# Side-chain replacements in a nanobody against a polyhydroxyalkanoic acid system protein

The target is a polyhydroxyalkanoic acid system protein from Acidobacteriota.

Target sequence: MRGATGTGPVVGLRRMSTLTIEVPTIKGMDDLRETLDAALHEEFPGGMLKWRWEGDVIELWGPGAKGRILREEGQLVGRADLGPPASLMRPVIEKKMTRVLQKVAV

Starting nanobody (numbered sequentially, without an antibody scheme): QVQLQESGGGLVQAGGSLRLSCVASGRTISTDVVVWFRQAPGKERKFVAAINGGRTEYAESVKGRFTISRDNAKNTVHLQMNSLKPEDTAVYYCHSVDEDGRGEYWGKGTQVTVSS

The predicted pose of the binder on its target:
């Protein structure tokens, strides 16, 4: 995680947007690991989104974005906080991430 | 074939101005999110400015000095850079993502060098 960057919210502006995506699955994260990496590479090919596995959780980050993918209560869950420029791209990011999670959950 | 081509870079003295253009061919980018990034030698690409419809956002380091705008008739996005500083020296990249996220594109970049 890049905590040393000093990337707090923009002063005087509320550009933060939260995103949560939940997709049902009976698969455990061990079963999803390889396909999840592949799906993320496919949907985010430009190298701007980075991720790292921390046990059974993926930590993700990019310009103005940080998030996690994990399994909760029979669901594959993606959560993110989006600031600029990612907040301007929320509908796009939601569509791309939904495709990732749906593809690997079945 | 879809391509983005940046232009307008060059050498300028501190305090000067440059206007970058990102022209798209092979598709219309009027409904895309378009983002300018910059990358200094040995550094990661960093966000500069973004436009989506009528909304714009800027990195704190460029607010008040840079303006992003869109000319849909010319399928072009501009970055007006005023009051340039040596720390603005970088390769500037245009990045475009269509509204459903399936098409995304990068230009090859244009060099901006600000001398003191």
């Amino acid at each position: 995680m890049r905590g040393a960057t000093g990337t707090g919210p923009v002063v005087g502006l509320r550009r933060m947007s939260t995103l949560t995506i939940e997709v049902p699955t009976i698969k455990g994260m061990d079963d999803l690991r390889e396909t999840l990496d592949a799906a993320l590479h496919e949907e985010f090919p430009g190298g701007m989104l980075k991720w790292r596995w921390e046990g059974d959780v993926i930590e993700l980050w990019g310009p103005g974005a940080k998030g996690r993918i994990l399994r909760e209560e029979g669901q594959l869950v993606g959560r993110a906080d989006l600031g600029p420029p990612a907040s301007l791209m929320r509908p796009v990011i939601e569509k791309k991430m939904t495709r990732v999670l749906q593809k690997v959950a079945v | 074939q879809v391509q983005l081509q940046e232009s307008g870079g060059g050498l300028v003295q501190a305090g000067g101005s440059l206007r970058l253009s990102c022209v798209a061919s092979g598709r219309t980018i009027s409904t895309d999110v378009v983002v300018w990034f910059r990358q200094a030698p040995g550094k990661e690409r960093k966000f500069v400015a973004a436009i989506n419809g009528g909304r714009t956002e800027y990195a704190e380091s460029v607010k008040g000095r840079f303006t992003i705008s869109r000319d849909n008739a010319k399928n072009t996005v501009h970055l007006q850079m005023n009051s340039l500083k040596p720390e603005d020296t970088a390769v500037y990249y245009c990045h475009s993502v269509d509204e459903d996220g399936r098409g995304e594109y990068w230009g090859k970049g244009t060099q901006v060098t600000v001398s003191s």

All structures and binding effects here are model predictions, and experiments might show something different.

## The CDR loops along the target's L88 to R99 stretch

The first mutant is N52D/E99W/G101N, and relative to the starting design its predicted binding deteriorates sharply. Originally, N52 in CDR2 rests against target L88 and hydrogen-bonds to its backbone, while the backbones of E99 and G101 in CDR3 bond to target K95 and K96, respectively. The mutant cannot be placed reliably on the target, so there are no new contacts to tell us which replacement does the harm.

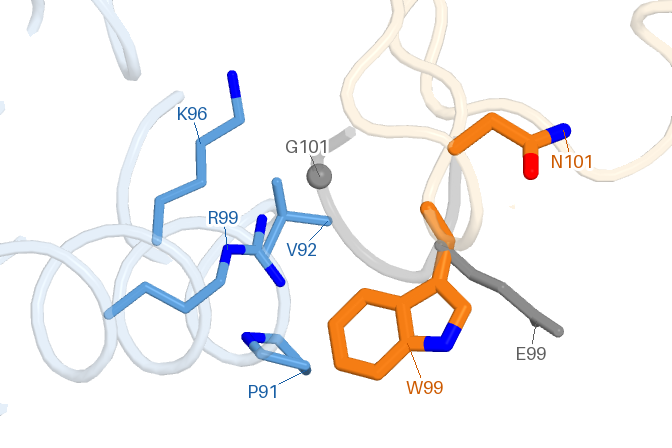
E99W and G101N near target P91, V92, K96 and R99, with old side chains in gray, new ones in orange and target residues in blue. Dashes in these pictures mark polar contacts in a single prediction; a bond that most other predictions lack is treated as absent in the text.

Modelled binding by the V33G mutant surpasses that of the starting design. V33 in CDR1 sits against target M89, which glycine hardly reaches. However, binder N52 now meets M89 and binder V97 meets target V92, so removing the side chain may let its neighbors settle closer. V33G becomes the working design.

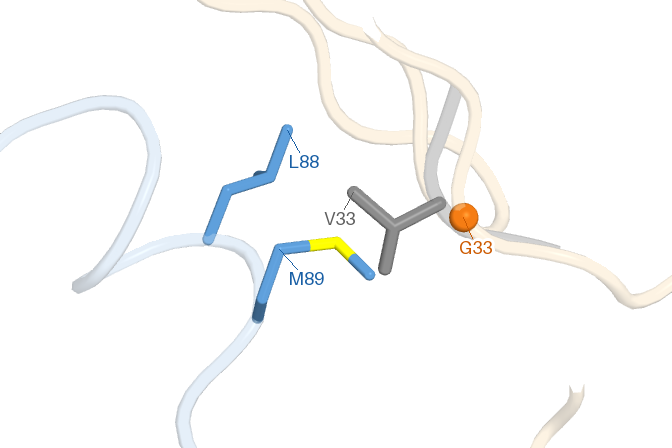
V33G beside target L88 and M89.

G101M gives a much worse predicted binder. The glycine backbone hydrogen-bonds to target K96 and R99. Methionine trades those bonds for contact with target V92, K95 and K96, and binder R102 comes away from target R99. In this arrangement, the added packing apparently cannot pay for the lost backbone bonds.

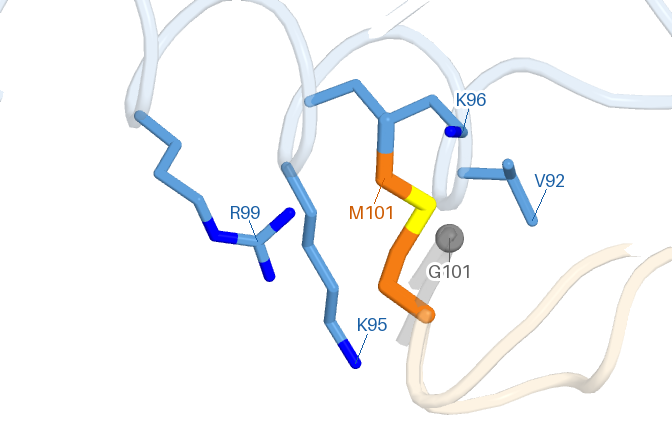
G101M with target V92, K95, K96 and R99.

In CDR1, G33L is expected to weaken binding greatly. Glycine only grazes target M89, and with leucine no dependable bound arrangement emerges. Crowding in the current pose would fit the earlier gain from removing valine, but there are no contacts to confirm it.

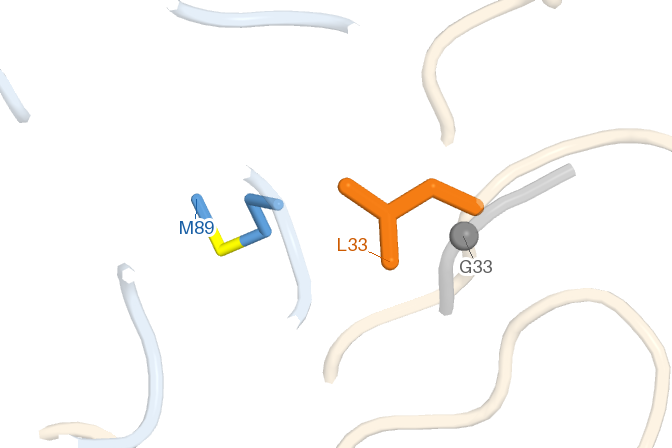
G33L next to target M89.

## CDR3 and the charged patch at target E43, K96 and R99

With G101M/R102Y/E104N, computed binding falls far below that of the working design. The nanobody shifts, leaving M101 without a steady partner and Y102 and N104 only skimming the area around target P45. The salt bridge from binder E104 to target K96 is gone, as are the backbone hydrogen bonds of binder positions 99 to 101. CDR3 seems to lose its grip as a whole.

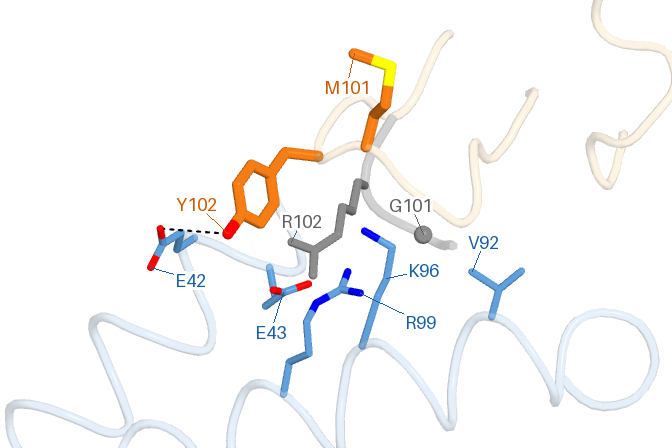
R102Y and G101M among target E42, E43, V92, K96 and R99.

The single mutant E104N trails the working design in predicted binding. Asparagine still hydrogen-bonds to target K96 and also lies against target P45, but a neutral amide cannot keep the salt bridge. Binder V97 loses target V92 as well. The charge probably matters while this position faces the lysine.

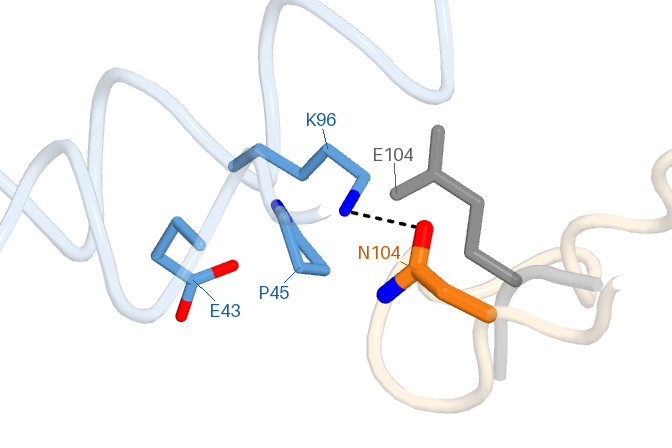
E104N with target E43, P45 and K96.

## CDR1 and CDR2 around target L88, with CDR3 alongside

G33L/N52L/R102Y yields a better binder in the prediction. The pose shifts, and L33 now covers target L88 and M89, while L52 stays against L88 without asparagine's hydrogen bond. Binder R102 had placed a positive charge beside target R99. Tyrosine removes that likely repulsion, hydrogen-bonds to target E43 and R99, and leans on E43 and K96. The costs are the links from binder E99 and D100 to target K95, and from binder V97 to target V92.

All three replacements enter the working design, and none can be credited separately. G33L alone was very damaging, so its effect evidently depends on what accompanies it.

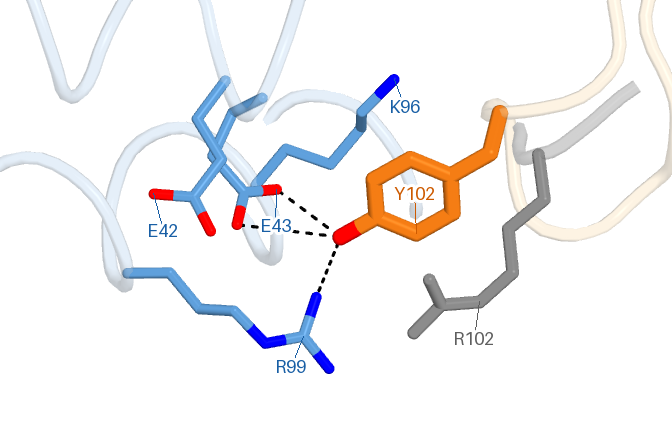
R102Y near target E42, E43, K96 and R99, with the old binder laid onto the new pose.

In CDR2, R55T/E57M is predicted to weaken binding severely. Threonine still touches target L88, methionine still touches target P84 and L88, and binder E104 even picks up target G46. These contacts do not explain the loss. Two charged side chains are removed together, and either could matter.

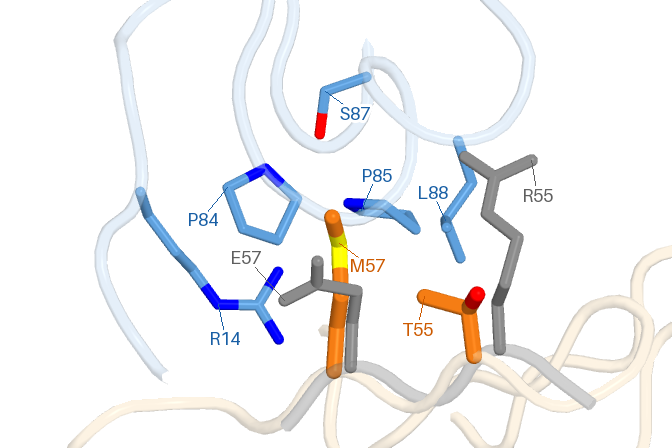
E57M and R55T beside target R14, P84, P85, S87 and L88.

For L52V/G101M, modelled binding improves on the working design. The smaller V52 keeps its contact with target L88. M101 lies across target M89, V92, I93 and K96 while preserving the backbone hydrogen bond to K96. Elsewhere, binder R55 swaps packing against target L88 for a bond to its backbone, the backbone of binder D100 bonds to target K96, and binder Y102 reaches target P45.

Compare the earlier G101M, which reached neither M89 nor I93 and lost its backbone bonds. The shifted pose plausibly gives methionine access to this hydrophobic patch, though L52V may also contribute. Both replacements are carried forward.

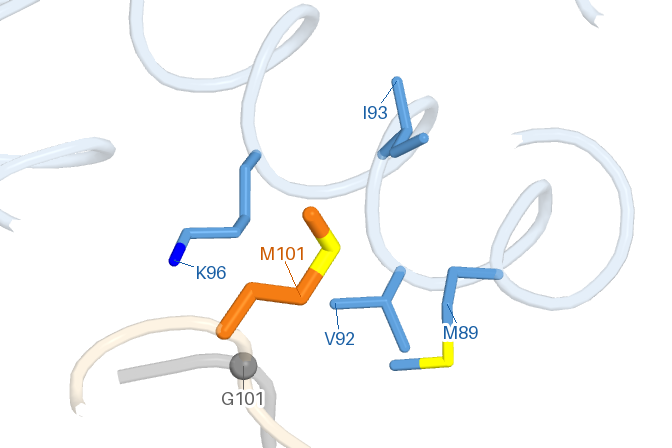
G101M against target M89, V92, I93 and K96.

## CDR3 between the target's G46 to M48 loop and its helix

H95F/E104I makes a worse predicted binder. Phenylalanine contacts target M48 as histidine did. Binder E104 by now sits against target G46 and M48 and hydrogen-bonds to the backbone of G47 and M48, and isoleucine keeps only the packing. Leaving those backbone groups without a partner may be the cost, but H95F could equally be responsible.

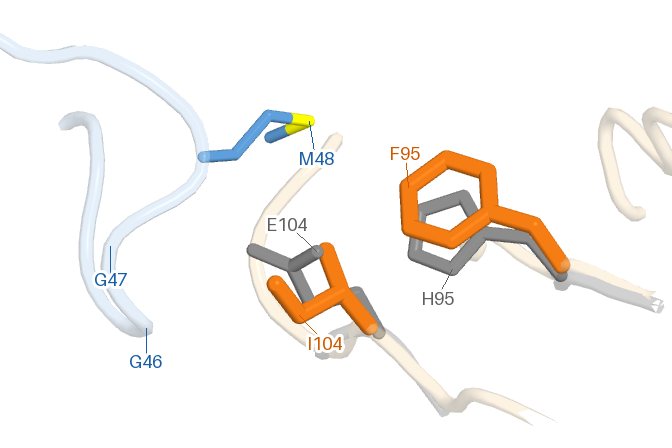
E104I and H95F at target G46, G47 and M48.

Computed binding by the M101V mutant lags far behind the working design. Valine touches target V92 and K96 but loses M89, I93 and the backbone bond to K96. Being hydrophobic is apparently not enough here: the short, branched side chain lacks methionine's reach.

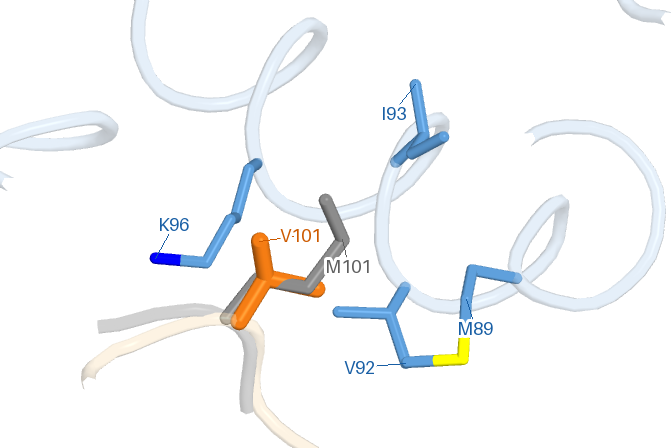
M101V with target M89, V92, I93 and K96.

E104N, tried on the current working design, brings essentially no change in predicted binding. Asparagine keeps contact with target M48 while giving up G46 and the hydrogen bonds to the loop backbone, which suggests those bonds are worth little. When this replacement hurt earlier, it broke a salt bridge that the present design does not have. The working design retains E104.

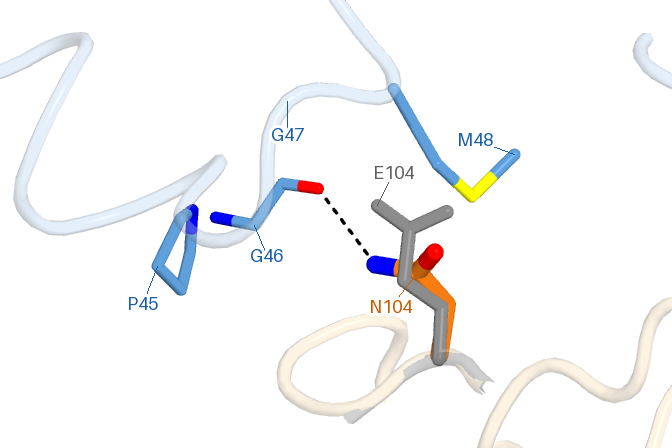
E104N beside target P45, G46, G47 and M48.

## Binder position 33 over target L88 and M89

The CDR1 replacement L33T is expected to weaken binding. Leucine spans target L88 and M89, whereas threonine reaches only M89. Binder R55 and V97 gain contact with L88 and M89, respectively, but that seems not to make up for a shorter, more polar residue on this greasy surface.

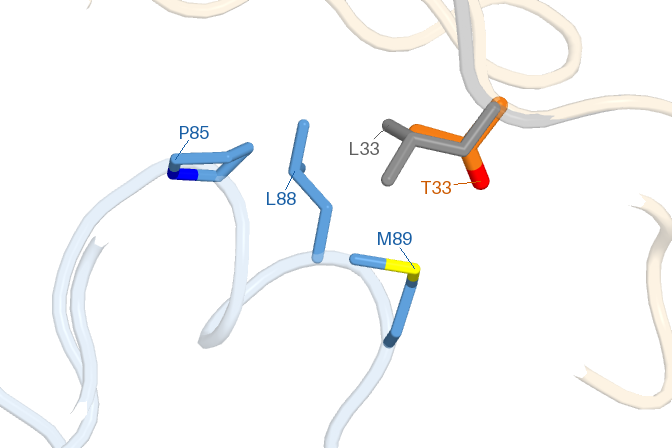
L33T near target P85, L88 and M89.

With L33F, modelled binding declines relative to the working design. Phenylalanine keeps target L88 and M89 and adds P85, so lost contacts are not the explanation. The rigid ring may simply fit less comfortably than leucine. Touching more of the target does not guarantee a gain.

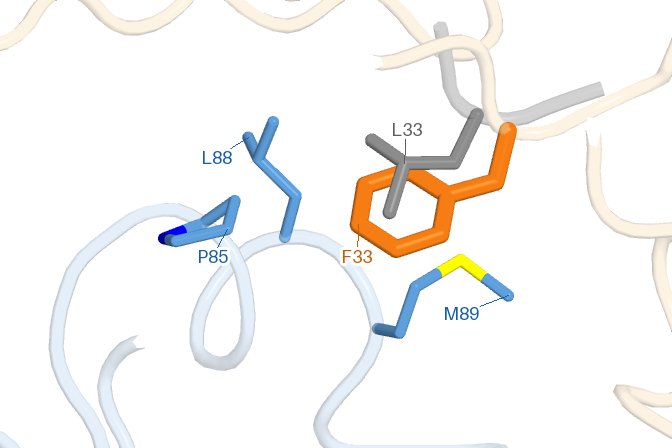
L33F near target P85, L88 and M89.

L33V/M101G restores two starting residues, and its predicted binding falls far short of the working design. V33 loses target L88, and G101 gives up methionine's packing, holding target K96 and R99 through its backbone alone. The nanobody shifts, and its E99 and D100 regain target K95, but its V35, F37 and F47 lose target P85, P63 and P84, respectively. The recovered polar links look like a poor exchange for that much nonpolar contact.

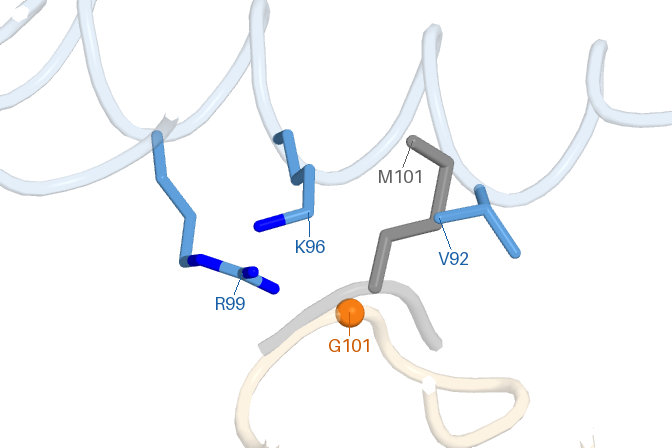
M101G with target V92, K96 and R99, the old binder superimposed on the new pose.

## The surroundings of the hydrophobic patch

Y102H produces a worse binder in the model. Tyrosine hydrogen-bonds to both target E43 and R99, while histidine only brushes target P45 and K96. Binder M101 gains target F44 but loses its backbone bond to K96. Since a mostly neutral histidine should also avoid arginine's charge repulsion, tyrosine's length and hydroxyl probably add something of their own.

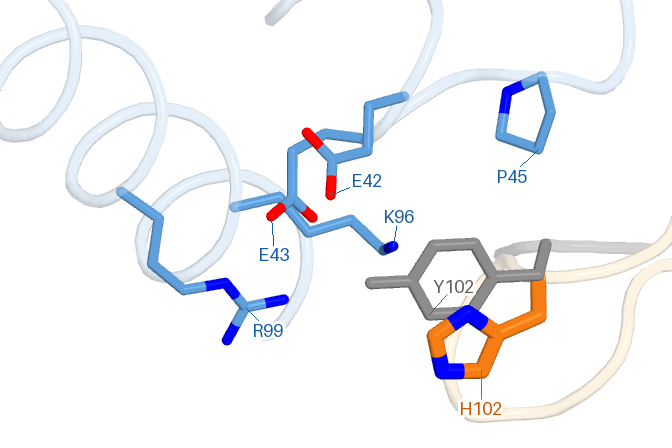
Y102H among target E42, E43, P45, K96 and R99.

Spread over all three CDRs, L33T/E57A/D100E is predicted to weaken binding greatly. T33 again loses target L88, while A57 still touches target P84 and L88. E100 keeps the backbone bond to target K96 and adds a salt bridge to K95, which does not rescue the mutant. The drop exceeds that of L33T alone, hinting that at least one of the other replacements adds a cost.

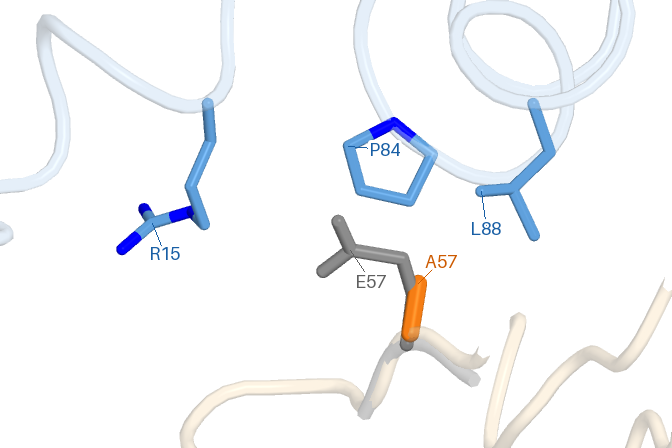
E57A beside target R15, P84 and L88.

For R55S/D98G/M101L, computed binding deteriorates steeply. S55 loses the hydrogen bond to the target's L88 backbone, and binder position 98 is marginal to the interface either way. L101 keeps target M89, V92 and K96 but misses I93 and the backbone bond to K96. Binder Y102 also lets go of target E43 and R99. Leucine's branching or glycine's flexibility could be unsettling CDR3, but the effects cannot be separated.

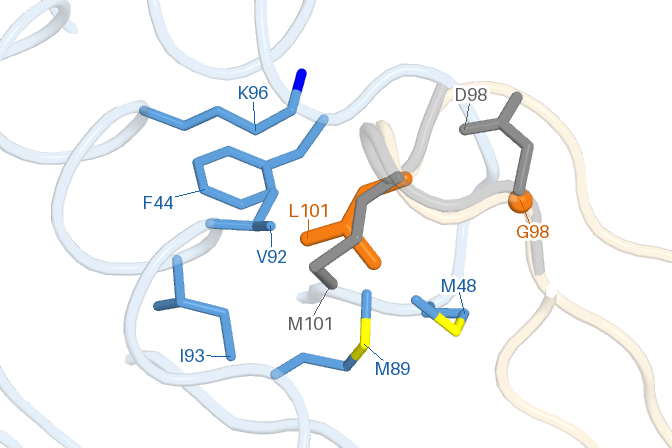
M101L and D98G with target F44, M48, M89, V92, I93 and K96.

Predicted binding by L33N/V35L trails the working design by a wide margin. Polar N33 makes only glancing contact with target M89 and V92, and the larger L35 meets M89 where valine met target P85. The pose shifts, separating binder F47 from target P84 and breaking the hydrogen bonds of binder R55 and D100. These CDR1 positions may together help seat the whole nanobody.

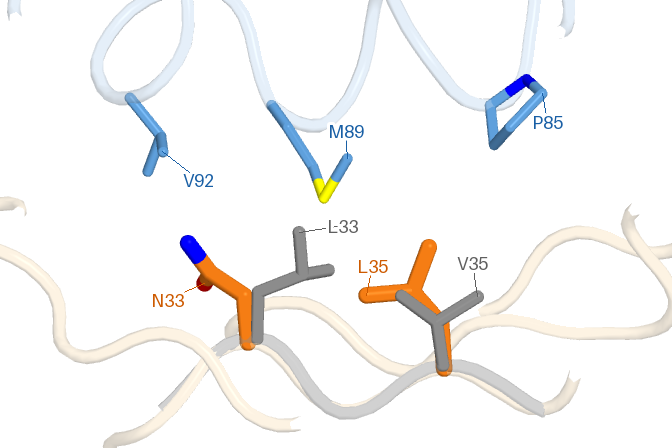
L33N and V35L near target P85, M89 and V92, with the old binder overlaid on the new pose.

## The whole interface

The best design overall is the one reached with L52V/G101M. It differs from the start by V33L/N52V/G101M/R102Y, has a confidently modelled interface, and is predicted to bind far better than the starting nanobody.

Final sequence: QVQLQESGGGLVQAGGSLRLSCVASGRTISTDLVVWFRQAPGKERKFVAAIVGGRTEYAESVKGRFTISRDNAKNTVHLQMNSLKPEDTAVYYCHSVDEDMYGEYWGKGTQVTVSS

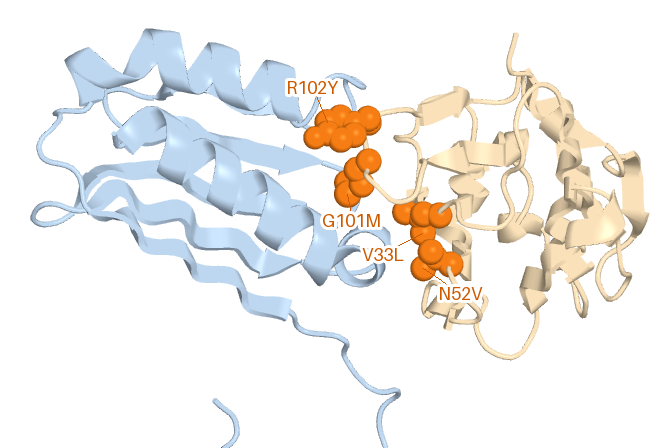
The final complex, with the target in pale blue, the binder in pale orange and the side chains that differ from the start as orange spheres.

The predictions favor a binder that covers the target's hydrophobic L88, M89, V92 and I93 with nonpolar side chains of matching shape. That means leucine at binder position 33, an aliphatic residue such as valine at 52, and a long, flexible methionine at 101. Beside them, tyrosine at 102 suits the charged patch by linking target E43 and R99. These choices work as a set, since L33 and M101 were each harmful when introduced alone into the earlier pose.

Around that core, the favored design keeps binder V35, F37 and F47 against the target's prolines, R55 and E57 beside target L88, and the CDR3 backbone bonded to target K96. Binder position 104 accepts either glutamate or asparagine in the final pose.

In that pose, the predictions argue against shorter, polar or aromatic residues at 33, short or branched ones at 101, histidine at 102, and replacing R55 and E57 together. They also disfavor giving up hydrophobic coverage in exchange for a salt bridge to target K95.